# Mutating a minibinder against a molybdopterin synthase sulfur carrier subunit

The target was the molybdopterin synthase sulfur carrier subunit from Thermoproteaceae.

Target sequence: MECTARIRLRFAGVLKIFAGDNEISMEVPCGSTIRDLITKLGSSNPKLFSRLMDGKELMPDIYIAINDIDIRLLKDLATPLKDNDVVLFLSYIHGG

Starting binder sequence: MRRRIPEVIPRLATGSDEVRRELREVLRELKEKGDRRSIKDFKRQVKKFYSMLMEVIPSEKTKKFIEENAKKALSIIEKFL

The two are predicted to dock like this:
């Protein structure tokens, strides 16, 4: 029996353009982290992935919160996800 | 080029004294170069970041925390203008 968590991803700033919507839903295996979520997102949307990540690190202008809590106050990209979590991705930088 | 300024701004949301020290370092460097335009642009970007954050965060408690952090950051920037 497979366990999955349903995650709501919200996008703000230029990230809405890369995502194509201000909110999407994804299913991830139970025990997945923010990094795993981003990796899975990248499988279907490589351009969004490249906007979020520089190698293994987040691009420096990216803000991420899970249920309104900045992941820098948690375990950063290693922060575990739970069913019905809301993950906000925000970039305040946009082209010209 | 753009990396120093973007790196500091999202981290301000944590309310960390360490991040505020980094903010002062960035501002000091800009002031030493006489680059008042970049300091004003930096202030605008901080306001934009917090404004966007305030619009997407639903919790009133978190909004209040963000608002107080924004006041502190903007107060620091004003001292370099």
């Amino acid at each position: 029996m497979e366990c999955t968590a349903r995650i709501r991803l919200r996008f703000a700033g230029v990230l809405k353009i890369f995502a194509g919507d201000n909110e999407i839903s994804m299913e991830v295996p139970c025990g997945s982290t923010i990094r795993d979520l981003i990796t899975k997102l990248g499988s279907s949307n490589p351009k969004l992935f490249s906007r979020l990540m520089d190698g293994k690190e987040l691009m420096p202008d990216i803000y991420i919160a899970i249920n309104d809590i900045d992941i820098r106050l948690l375990k950063d990209l290693a922060t575990p996800l739970k069913d019905n979590d809301v993950v906000l991705f925000l970039s305040y930088i946009h082209g010209g | 080029m753009r990396r120093r300024i973007p790196e500091v701004i999202p981290r301000l949301a944590t309310g960390s004294d360490e991040v505020r020290r980094e903010l002062r370092e960035v501002l000091r460097e800009l002031k030493e170069k006489g680059d008042r335009r970049s300091i004003k642009d930096f202030k605008r970007q901080v306001k934009k970041f917090y404004s966007m954050l305030m619009e997407v965060i639903p919790s009133e408690k978190t909004k209040k925390f963000i608002e107080e952090n924004a006041k502190k950051a903007l107060s620091i920037i004003e001292k370099f203008l």

All structures and binding changes described here were computed rather than measured.

1. K48Y+F49Y was predicted to be strongly deleterious, and the starting design remained the baseline. In binder helix 3, Lys48 had hydrogen-bonded to target His94, while Phe49 lay against target Tyr63, Leu90 and Tyr92. The mutant could not be placed reliably. Losing the hydrogen bond or burying a hydroxyl in this hydrophobic patch may have been responsible.

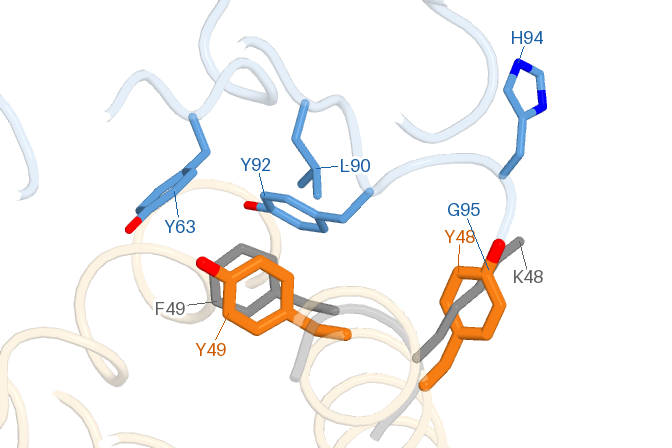
K48Y+F49Y near target Tyr63, Leu90, Tyr92 and His94, with old side chains gray, new ones orange and target residues blue. Dashes in these pictures mark polar contacts in a single prediction; only those that persist from model to model count as bonds in the text.

2. L30I+Q45F was predicted to be neutral and was not kept. Binder position 30, in helix 2, made no consistent target contact with either side chain. In helix 3, Phe45 rested on target Tyr92 as Gln45 had, so the ring found no new partner.

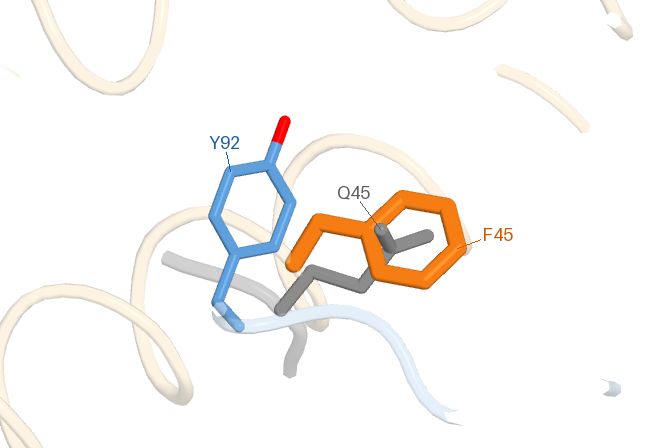
Q45F beside target Tyr92.

3. With E7R+P58R, the modelled interface improved greatly, and this design became the baseline. Arg7, in binder helix 1, retained the contact with target Pro60. In the loop after helix 3, Arg58 replaced packing against target Asp68 with a backbone hydrogen bond, despite lying near the like-charged target Arg10. Binder Thr62 also gained a hydrogen bond to Asp68, and binder Pro10 reached target Ile62. Removing proline frees a backbone NH, which may have helped, although neither mutation was tested alone.

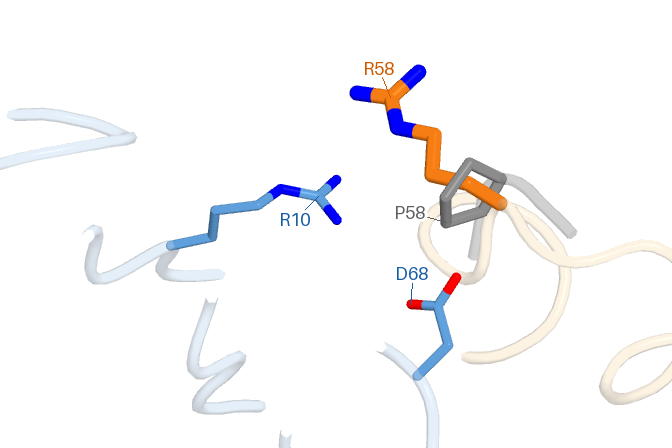
P58R with target Arg10 and Asp68.

4. Q45E left predicted binding essentially unchanged, and the baseline stood. In binder helix 3, Gln45 had packed against target Tyr92, whereas Glu45 only grazed it. The glutamine contact therefore seemed to contribute little.

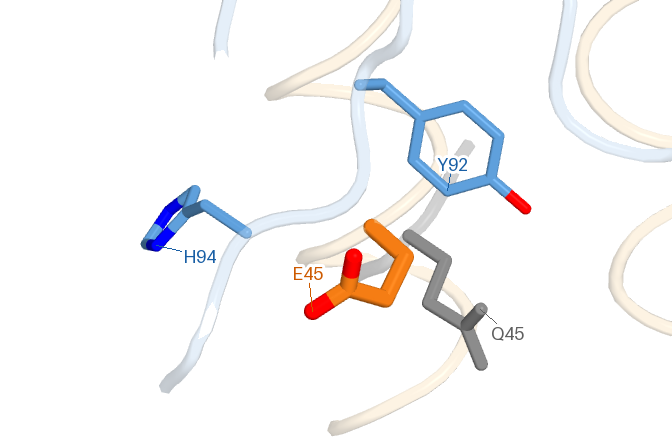
Q45E near target Tyr92 and His94.

5. R58D+S59M was predicted to bind more weakly and was discarded. Both binder loop residues kept their backbone hydrogen bonds to target Asp68. Asp58 traded a like-charge pairing with target Arg10 for one with Asp68, and Met59 put a longer, nonpolar chain against that aspartate. Either could have been unfavorable.

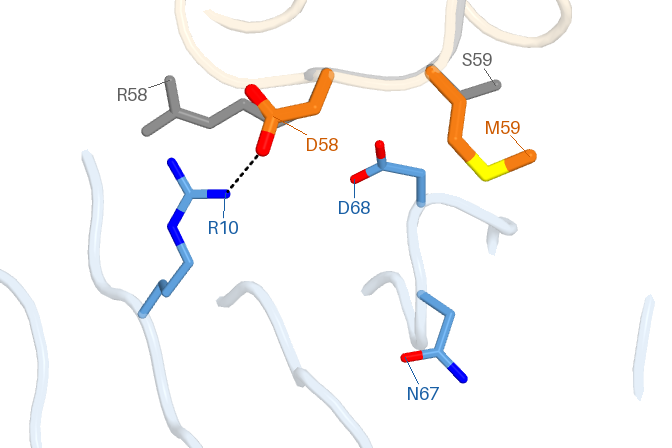
R58D+S59M with target Arg10, Asn67 and Asp68.

6. I9S+P10K was predicted to be highly deleterious and was dropped. In binder helix 1, Ile9 had contacted target Tyr92, and Pro10 had nestled among target Asp61, Ile62, Tyr63 and Tyr92. No dependable binding arrangement emerged for the mutant. Replacing two nonpolar residues with a small polar one and a long charged one probably disrupted this close fit.

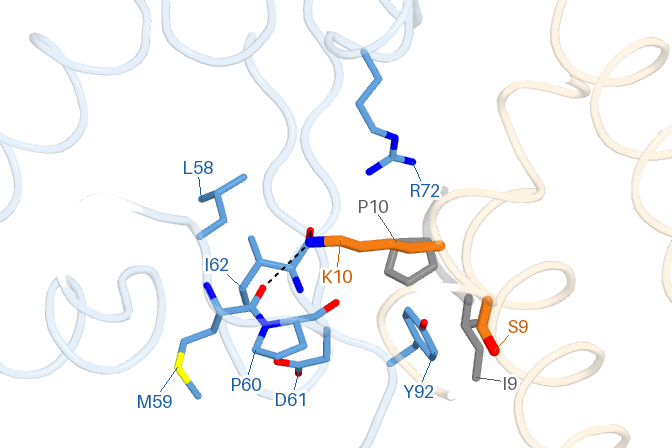
I9S+P10K near target Pro60, Asp61, Ile62 and Tyr92.

7. With A13L+F49W, the modelled interface deteriorated, so the baseline was retained. In binder helix 1, Leu13 lost the contact that alanine had made with target Tyr63. Trp49 kept all three partners of Phe49, and binder Gln45 gained a hydrogen bond to target Tyr92. However, binder Pro10 left target Ile62 and Tyr63, and binder Thr14 left target Leu73. The added bulk may have displaced helix 1.

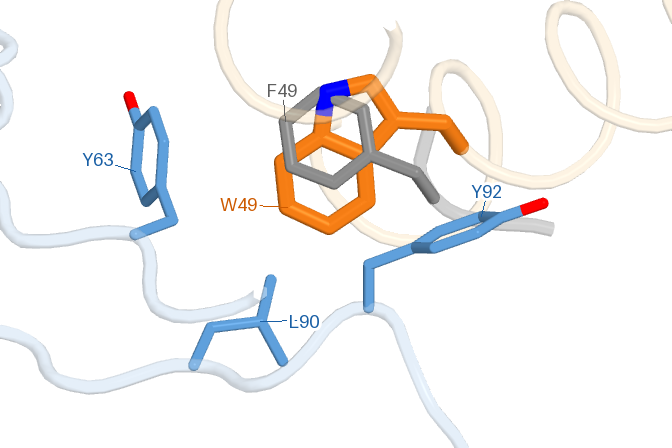
F49W against target Tyr63, Leu90 and Tyr92.

8. T62F was predicted to bind much more weakly and was rejected. Thr62, in binder helix 4, had hydrogen-bonded to the backbone of target Asp68, against which phenylalanine could only pack. Binder Ile57 also lost its contact with Asp68, and binder Arg58 its hydrogen bond. The large ring apparently disturbed the neighboring loop.

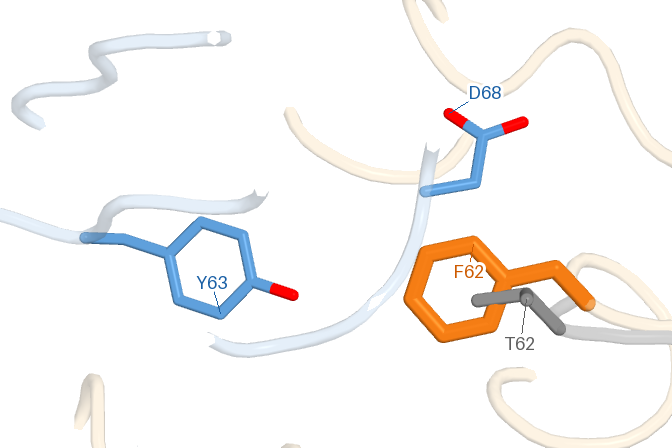
T62F near target Tyr63 and Asp68.

9. V56F+S59Y was predicted to be deleterious and was not carried forward. At the end of binder helix 3, Phe56 touched target Arg10, Ala12 and Leu88 but lacked valine's backbone hydrogen bond to Arg10. In the loop, Tyr59 preserved serine's contacts with target Asp68, while binder Thr62 lost its hydrogen bond there. The extra packing did not appear to compensate.

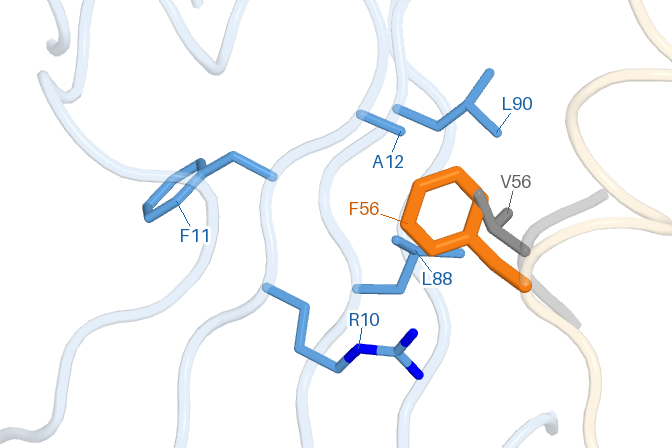
V56F with target Arg10, Ala12, Leu88 and Leu90.

10. The modelled interface deteriorated sharply with I9W+M52L, leaving the baseline in place. Trp9 still contacted target Tyr92, but in binder helix 3, Leu52 touched target Leu90 instead of methionine's partner, Tyr92. Binder Arg7 lost target Pro60, and binder Pro10 lost target Ile62 and Tyr92. The bulky indole may have pushed helix 1 away, or branched leucine may have fitted less well than flexible methionine.

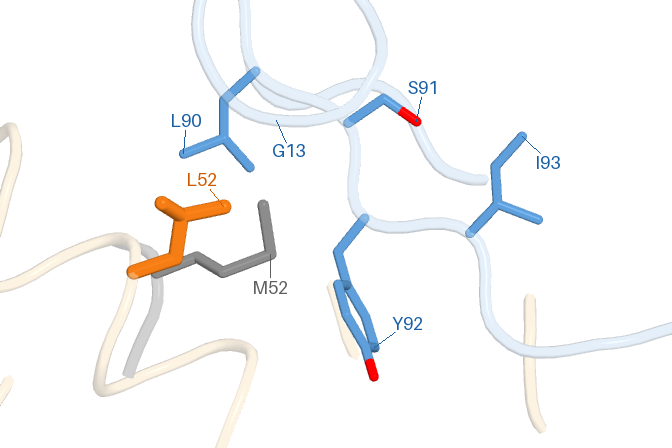
M52L near target Leu90, Ser91 and Tyr92.

11. R7V+T14D was predicted to bind far more weakly and was set aside. In binder helix 1, Val7 kept the contact with target Pro60. Thr14 had packed against target Arg72 and Leu73, whereas Asp14 only brushed these and target Asp70. A carboxylate may be poorly suited to a site flanked by leucine and another aspartate, although the loss of Arg7 could also have mattered.

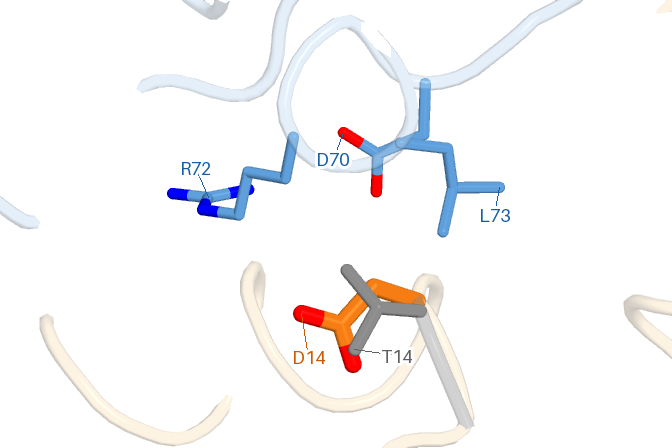
T14D with target Asp70, Arg72 and Leu73.

12. M52Y+V56Y was predicted to be deleterious and was not adopted. In binder helix 3, Tyr52 added target Leu90 and Ser91 to methionine's contact with Tyr92. Tyr56 reached target Ala12 as well as Leu88 but, like Phe56, lost the backbone hydrogen bond to target Arg10. This recurrence suggested that an aromatic ring at position 56 holds the backbone away from the target.

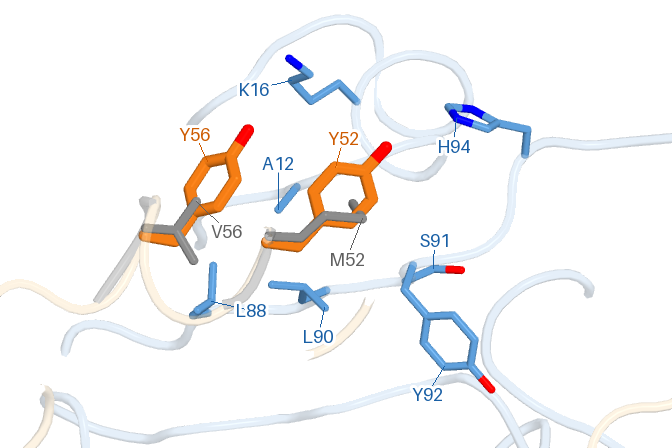
M52Y+V56Y near target Ala12, Leu88, Leu90, Ser91 and Tyr92.

13. R11F+I57E was predicted to be severely deleterious, and the baseline was unchanged. Arg11, in binder helix 1, had packed against target Arg72 despite their like charges, and binder loop residue Ile57 against target Asp68. The mutant's position on the target was too uncertain to assign contacts. Repulsion between Glu57 and Asp68 was plausible, but an effect of Phe11 could not be excluded.

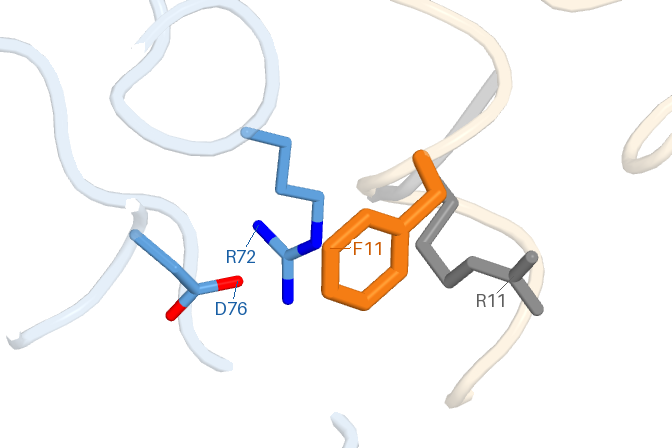
R11F, overlaid on the baseline's pose, near target Arg72 and Asp76.

14. R58E was predicted to be neutral and was not retained. Glu58 preserved the binder loop's backbone hydrogen bond to target Asp68, while exchanging a like-charged neighbor, target Arg10, for another, Asp68. Tolerance of this charge reversal suggested that the backbone mattered more here than the side chain. It also hinted that negative charge alone did not explain design 5.

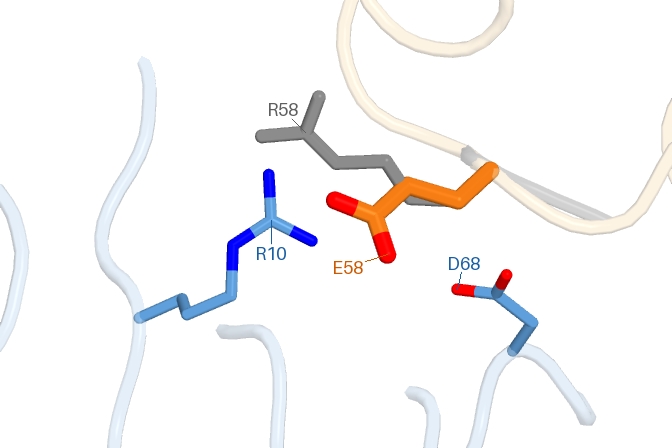
R58E with target Arg10 and Asp68.

15. P6L was predicted to be beneficial and became the baseline. In binder helix 1, Leu6 kept proline's backbone hydrogen bond to target Tyr92 and added packing against target Pro60, Tyr92 and Ile93. The longer hydrophobic side chain probably covered this surface better, outweighing the contacts lost between binder Pro10 and target Ile62 and between binder Ala13 and target Tyr63.

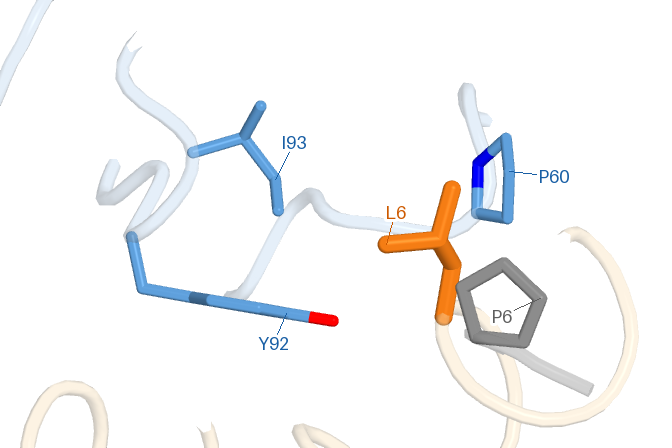
P6L with target Pro60, Tyr92 and Ile93.

16. I9V+Q45F was predicted to bind more tightly and was kept. The smaller Val9 maintained binder helix 1's contact with target Tyr92. In helix 3, Phe45 packed against target Tyr92 and Ile93, where Gln45 had by now only skimmed Tyr92. Binder Leu6 lost target Pro60, and binder Thr62 lost its hydrogen bond to target Asp68. Because Q45F had brought no gain in design 2, the improvement may have come from Val9 or depended on the changed surroundings of the ring.

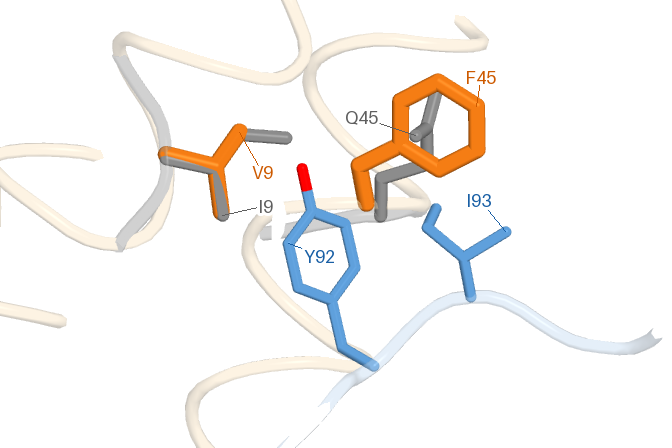
I9V+Q45F against target Tyr92 and Ile93.

Design 16 was the best overall. It carried P6L+E7R+I9V+Q45F+P58R and was predicted to bind much more tightly than the starting design, with a confidently modelled interface.

Final binder sequence: MRRRILRVVPRLATGSDEVRRELREVLRELKEKGDRRSIKDFKRFVKKFYSMLMEVIRSEKTKKFIEENAKKALSIIEKFL

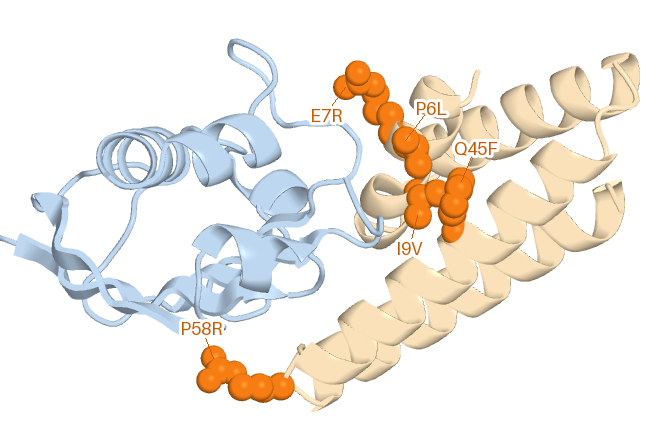
The final complex, with the target pale blue, the binder pale orange and side chains that differ from the start as orange spheres.

The predictions favor a closely fitted hydrophobic surface over target Tyr63, Leu90, Tyr92 and Ile93. The binder supplied it with leucine at 6, compact nonpolar residues at 9 and 10, phenylalanine at 45 and 49, methionine at 52 and leucine at 53. At the edges, binder Arg7 met target Pro60, and binder Arg11 and Thr14 lay against target Arg72.

They also favor backbone hydrogen bonds from binder position 6 to target Tyr92, from Val56 to target Arg10, and from 58 and 59 to target Asp68. Position 58 accepted arginine or glutamate, while 59 did best as serine.

The clearest feature to avoid is an aromatic ring at binder position 62, whose threonine hydrogen bond was itself dispensable. With less certainty, because the mutations came in pairs, the predictions disfavor larger residues at 9, 13, 49, 56 and 59, and new charges at 10, 14 and 57.